The binder covers a largely helical surface of a SPOR domain-containing protein, where an acidic patch lies beside a hydrophobic stretch of isoleucine, leucine and phenylalanine. All structures and binding outcomes here are computational predictions, and none comes from an experiment.

Target sequence: MLIRSQNKEVLVAFESLPNIEVSGRVISARRDMGWCCLLGEYSTKAKAMKVLDMIQEAYEEYKITCTFLTGFTGHRAIVESNDIQVNGFKELVKSFKKNMVFQMPEDSEVEA

Starting minibinder, 82 residues: QSAEEHLEIFLEKLAELIELLKRKERLKRRKSPDARRERRAVLRRMKAVILLANEHARAVVSGDDPEASASPKARLFAVLNQ

Structure prediction before any mutation:
Amino acid sequence: MLIRSQNKEVLVAFESLPNIEVSGRVISARRDMGWCCLLGEYSTKAKAMKVLDMIQEAYEEYKITCTFLTGFTGHRAIVESNDIQVNGFKELVKSFKKNMVFQMPEDSEVEA
Amino acid sequence: QSAEEHLEIFLEKLAELIELLKRKERLKRRKSPDARRERRAVLRRMKAVILLANEHARAVVSGDDPEASASPKARLFAVLNQ
């Protein structure tokens, strides 16, 4: 799963990070001794902690998406071969694709 | 189980998965602790339904292989299209 920073300038791979931590009102990631990245800053610590929970939930949905994608070629082949007009299938694929990147929310988008 | 039986089950699971996705999106709009618990239960069910759908889809595709064995090229295309 990729995480895009609040200012949209940084993109990090979740699985490459030893931690993601809240310090005061700031969420940051550290890869090693020489690298640290600001993911987002929020108006309260409670909002920053809520965003940390949102990242955890996004990763759960990402793992489900990965499970679906392991069988995707077979699913598409069956749907197309049987002339099945499954509008829900196209929306399903679109929904799963958006789970690949978590956008750090704006402060106004967070309820805590 | 025949390839047609696997196809029927796959289509049932795909339809169920589509409905579970719709329910997940509706629950995501609600902010209550009950809605959050229900959304997590829907996600667990979605994973189970996906695994069943993958299993039955694989059985349909393998049963329809004209070479009676999975060709290395077909397997490679399946991986590359993920």

The binder meets this surface mainly through its first two helices. Each variant is compared with the parent, meaning the best design so far, and its substitutions are carried forward only if predicted binding improves.

Lys24→Tyr, in helix 1, gives a better predicted binder and is kept. Lysine forms a salt bridge with target Glu61, whereas tyrosine lies against that glutamate and hydrogen-bonds to both it and Glu57. Binder Lys28 takes up the salt bridge, so the ring probably adds contact without sacrificing charge pairing.

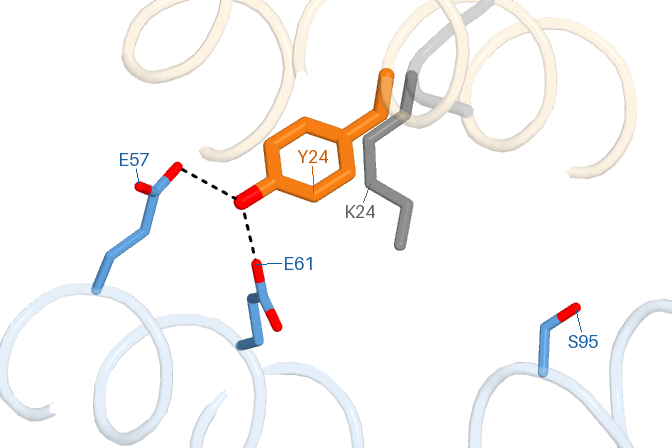
Lys24→Tyr is shown with the old side chain gray, the new one orange, and target Glu57, Glu61 and Ser95 blue. Only one of the repeated predictions is pictured each time, with dashes for its possible hydrogen bonds; the description keeps to bonds found in a majority of the models.

Leu43→Asn, in helix 2, greatly reduces predicted binding. The leucine rests against target Ile64, and the variant cannot be placed reliably on the target. A polar amide is probably a poor partner for this hydrophobic spot.

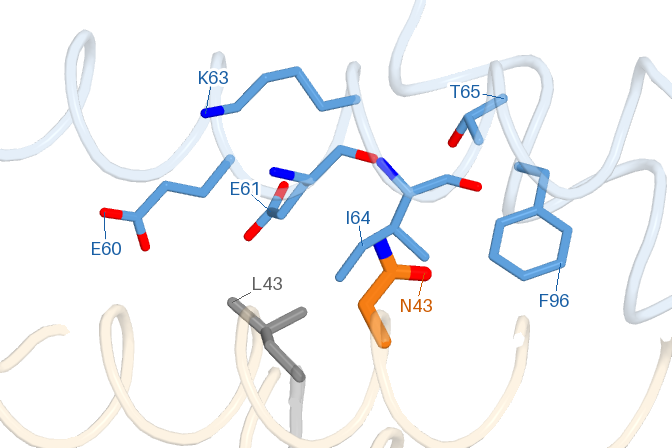
Leu43→Asn is overlaid on the parent's pose, near target Glu60, Glu61, Ile64 and Phe96.

Together, Lys47→Met, Ile50→Val and Leu76→Lys improve predicted binding, and all are carried forward. In helix 2, Met47 extends the lysine's contact with target Ile64 to Lys63 and Thr67, while Val50 still meets target Thr67 and Phe68. Position 76, in helix 4, only grazes the target either way. Methionine's broader contact is a plausible cause, though this variant does not isolate it.

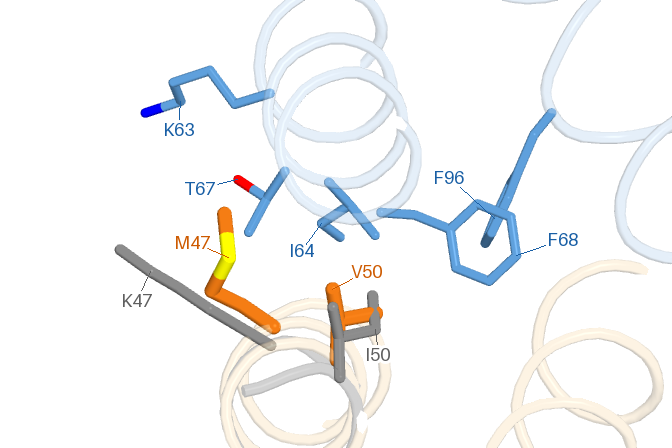
Ile50→Val and Lys47→Met appear with target Lys63, Ile64, Thr67 and Phe68.

With Met47→Asp, the design is far less likely to bind, by the model. Aspartate reaches target Ile64 but loses Lys63 and Thr67, and its charge is presumably costly beside a nonpolar side chain.

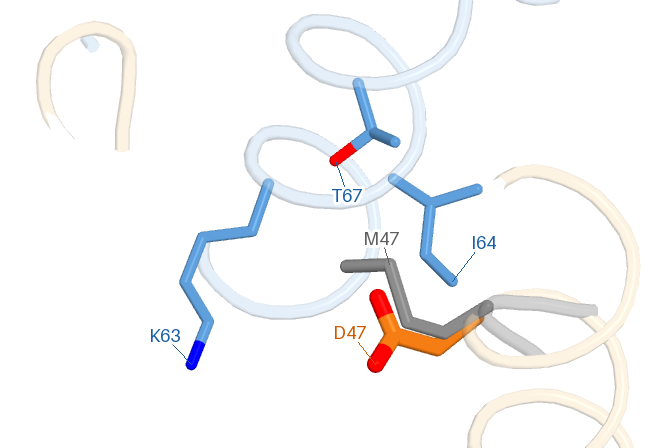
Met47→Asp is shown beside target Lys63, Ile64 and Thr67.

Val61→Tyr, in helix 2, leaves predicted binding about the same. Either residue leans on target Ile78, and the larger ring finds no new partner.

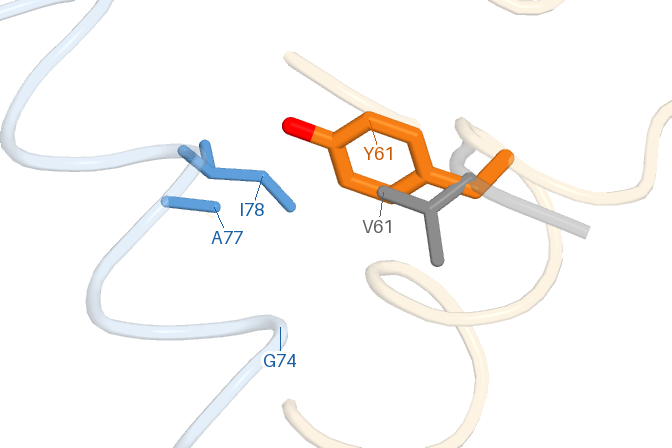
Val61→Tyr is drawn with target Gly74, Ala77 and Ile78.

Leu17→Tyr, in helix 1, makes a much poorer predicted binder. Leucine nestles among target Phe68, Leu92 and Phe96. Tyrosine trades Phe96 for Ile64, and binder Met46 also loses Phe96, suggesting that the bulky, hydroxyl-tipped ring disturbs a close fit.

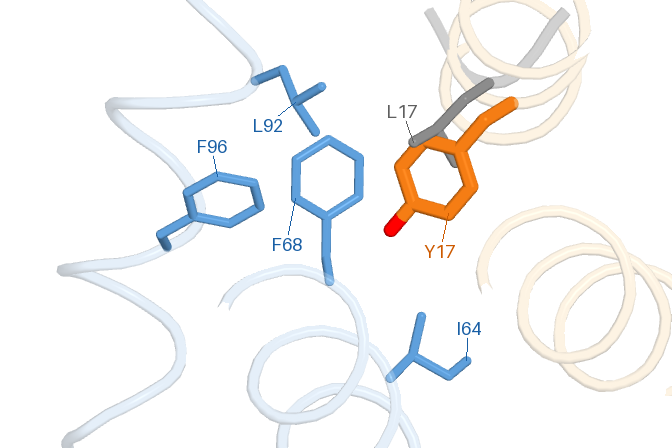
Leu17→Tyr appears among target Ile64, Phe68, Leu92 and Phe96.

After Arg40→Asn, in helix 2, predicted binding is essentially unchanged. The salt bridge to target Glu60 disappears with nothing in its place, so this charge pair seems dispensable.

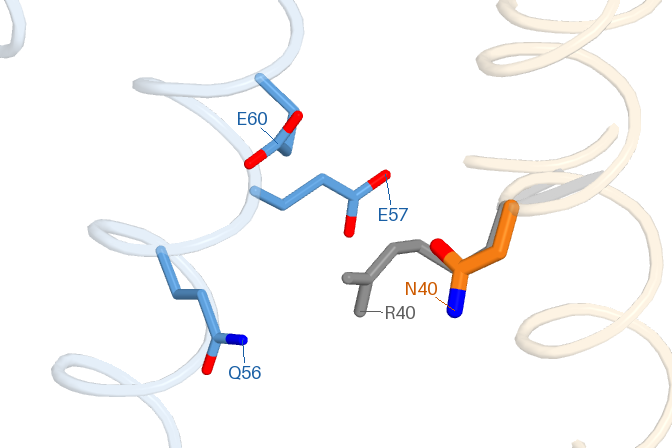
Arg40→Asn is shown near target Gln56, Glu57 and Glu60.

Leu17→Asn sharply reduces predicted binding. The parent's leucine engages target Phe68, Leu92 and Phe96, while the variant has no dependable bound arrangement. Those side chains offer an amide no good hydrogen-bond partners, which may explain the loss.

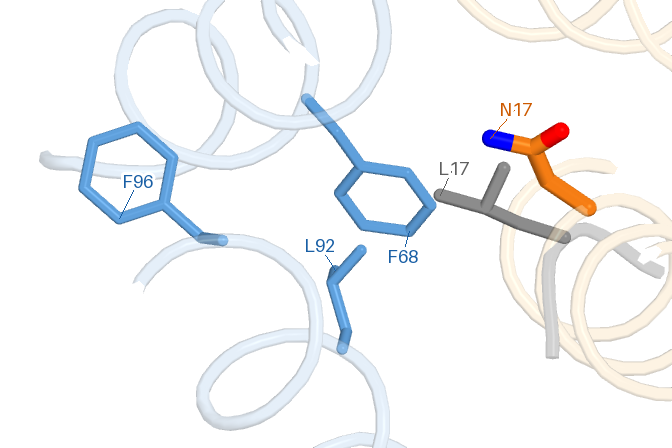
Leu17→Asn is drawn with target Phe68, Leu92 and Phe96.

Val61→Leu is about as likely to bind as the parent, by the model. Leucine keeps target Ile78 and adds Gly74, a reminder that extra contact need not bring a gain.

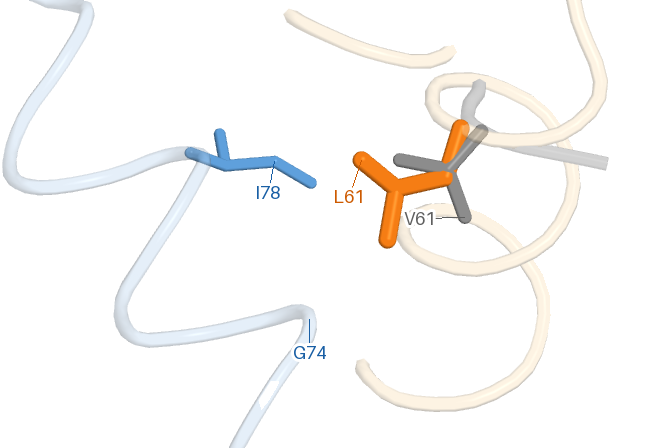
Val61→Leu appears beside target Gly74 and Ile78.

Leu11→Val, in helix 1, makes little difference to predicted binding. Leucine only brushes target Ile78, Asn82 and Gln85, while valine settles against Ile84. Either aliphatic residue appears adequate here.

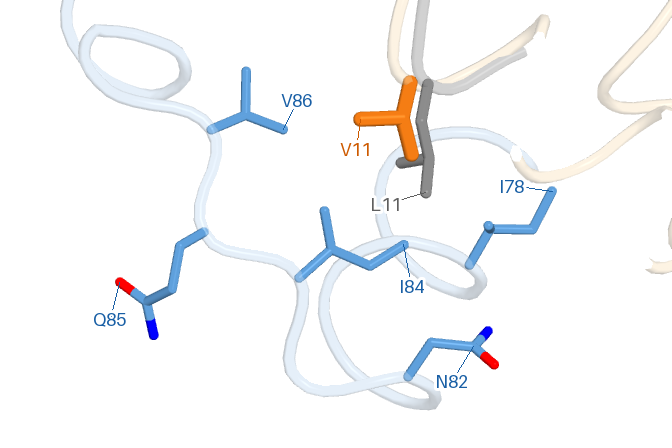
Leu11→Val is shown with target Ile78, Asn82, Ile84 and Gln85.

Combining Leu17→Met, Leu51→Ile and Asn54→Gln yields a poorer predicted binder. Met17 loses target Phe68, and Ile51, in helix 2, scarcely reaches target Thr67. Nearby, binder Asn54 hydrogen-bonds to the target's Thr67 backbone, Thr70 and His75, bonds that the longer glutamine fails to keep. Any of these losses could contribute.

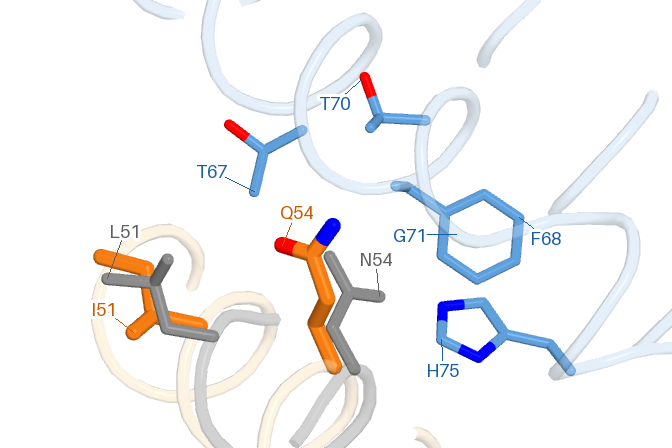
Asn54→Gln and Leu51→Ile are drawn near target Thr67, Thr70 and His75.

With Lys73→Gln, in helix 4, predicted binding holds roughly steady. Lysine makes only glancing contact with target Asn82 and glutamine has no lasting partner, so there seems little to lose.

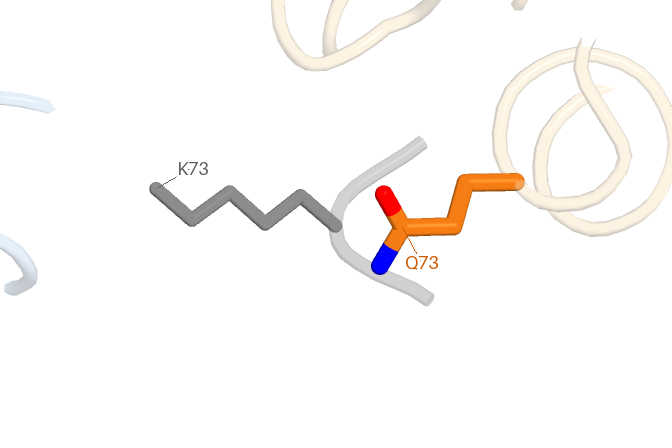
Lys73→Gln is shown with the parent overlaid on the variant's pose and no target residue close enough to draw.

The variant carrying Ala15→Ser, Leu17→Val and Lys28→Asn, all in helix 1, is a far poorer predicted binder. Position 15 loses a faint touch on target Gln85, position 17 its hydrophobic cluster, and position 28 its salt bridge to target Glu61. The binder also shifts, breaking the bond from its Asn54 to target His75. Valine may be too short, but its effect cannot be separated from the others.

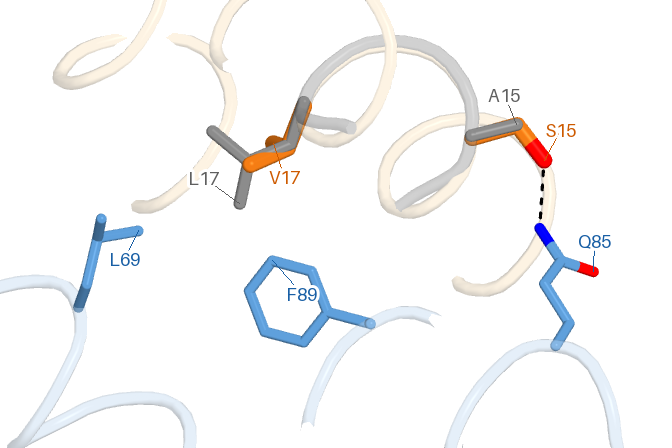
Leu17→Val and Ala15→Ser appear near target Leu69, Gln85 and Phe89, with the parent overlaid on the variant's pose.

Leu14→Val, in helix 1, leaves predicted binding much as it was. Contact moves from target Phe89 to Val79, which binder Phe10 now also reaches, so one hydrophobic contact apparently compensates for another.

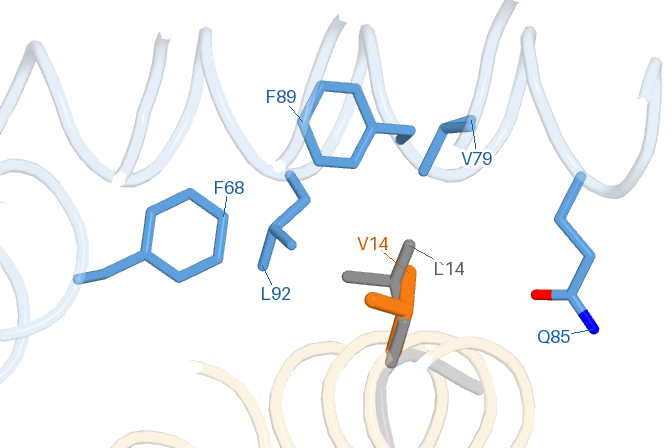
Leu14→Val is drawn with target Phe68, Val79 and Phe89.

Leu14→Gly makes the design much less likely to bind, by the model. Glycine loses target Phe89 and merely skims Phe68. The binder shifts, taking its Phe10 off target His75 and Ile78 and its Leu17 off target Phe96. Since valine is tolerated, the position probably needs some nonpolar bulk, and glycine may also weaken the helix.

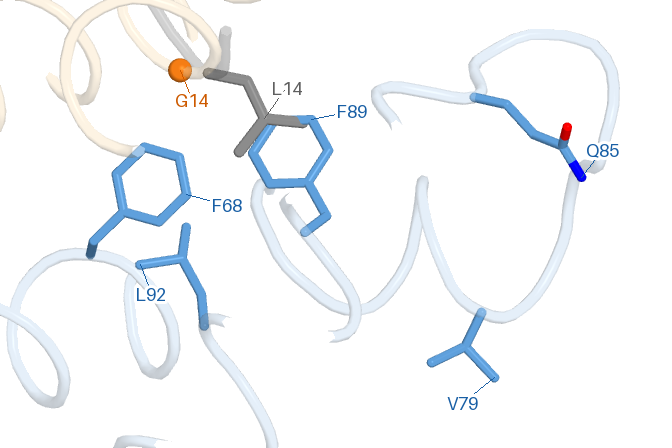
Leu14→Gly is shown among target Phe68, Val79 and Phe89.

Phe10→Leu, in helix 1, has no clear effect on predicted binding. Leucine gives up target His75 but retains Ile78, suggesting that an aromatic ring is optional.

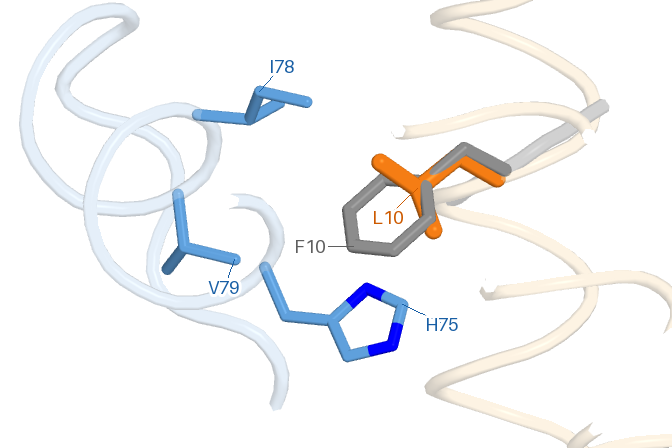
Phe10→Leu appears with target His75, Ile78 and Val79.

Met47→Leu reduces predicted binding. Leucine holds target Ile64 and Thr67 but misses Lys63. Hydrophobicity alone seems insufficient, and methionine's longer, unbranched chain may follow this surface better.

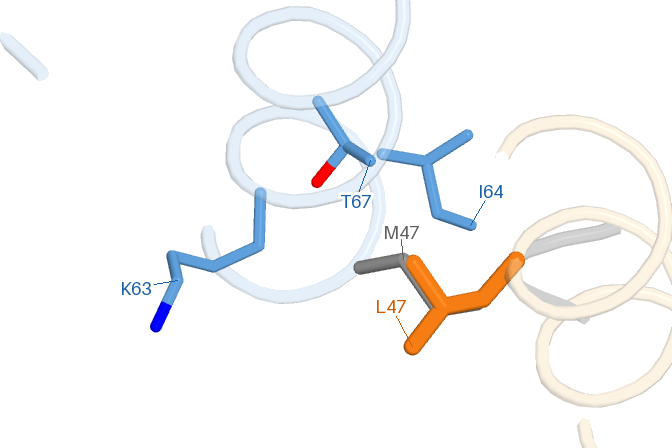
Met47→Leu is drawn beside target Lys63, Ile64 and Thr67.

Made together, Tyr24→Lys, Met47→Val and Phe77→Tyr give a much poorer predicted binder. Lys24 regains a salt bridge with target Glu61 but lacks tyrosine's hydrogen bonds, and Val47 reaches only target Ile64. In helix 4, Tyr77 keeps target Ile78 while losing the target's Ala77 and Ser81. The losses at 24 and 47 agree with earlier variants, though each substitution's share is unknown.

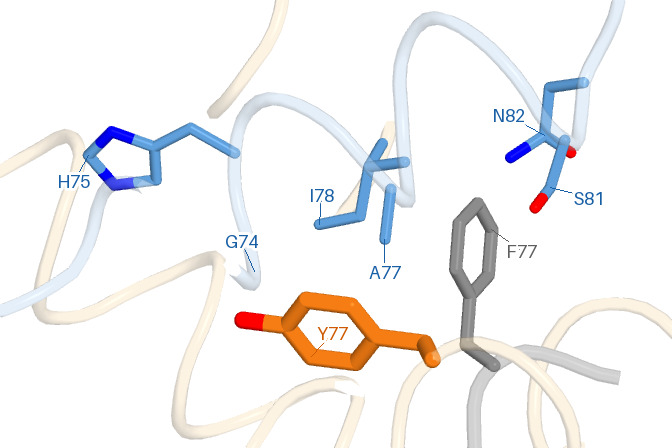
Phe77→Tyr is shown near target Ala77, Ile78 and Ser81.

Ala53→Met, in helix 2, improves predicted binding and is kept. Alanine hardly reaches target His75, whereas methionine lies against both His75 and Phe68, probably filling space that the methyl group leaves empty.

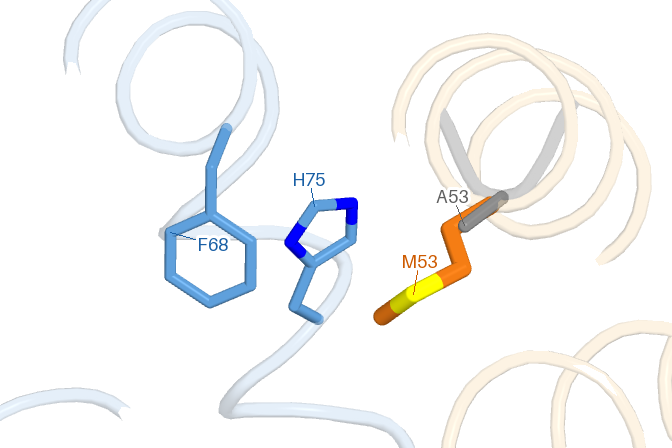
Ala53→Met appears beside target Phe68 and His75.

This variant is the best overall and a far better predicted binder than the start, with a confidently modelled interface. It carries Lys24→Tyr, Lys47→Met, Ile50→Val, Ala53→Met and Leu76→Lys.

Final sequence: QSAEEHLEIFLEKLAELIELLKRYERLKRRKSPDARRERRAVLRRMMAVVLLMNEHARAVVSGDDPEASASPKARKFAVLNQ

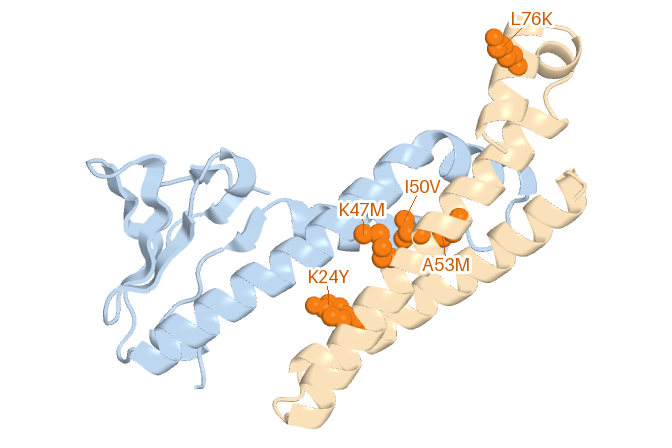
The final complex is shown with the target pale blue, the binder pale orange, and side chains that differ from the start as orange spheres.

Against this target, the predictions favor a closely fitted hydrophobic face on helices 1 and 2. Binder Leu17 suits the target's Phe68, Leu92 and Phe96 cluster, and binder Leu43 covers target Ile64. Long, flexible methionines are favored at binder position 47, spanning target Lys63, Ile64 and Thr67, and at position 53, reaching target Phe68 and His75. Position 14 accepts leucine or valine.

At the acidic patch, the predictions prefer binder Tyr24 hydrogen-bonded to target Glu57 and Glu61, with binder Lys28 supplying a salt bridge. Binder Asn54 also looks worth preserving, although it is changed only alongside other residues. Binder positions 10, 11, 40, 61 and 73 tolerate the substitutions tried, without gain.

The predictions disfavor short polar or charged residues at binder positions 17, 43 and 47, a bulky tyrosine at 17, shorter branched side chains at 47, and glycine at 14.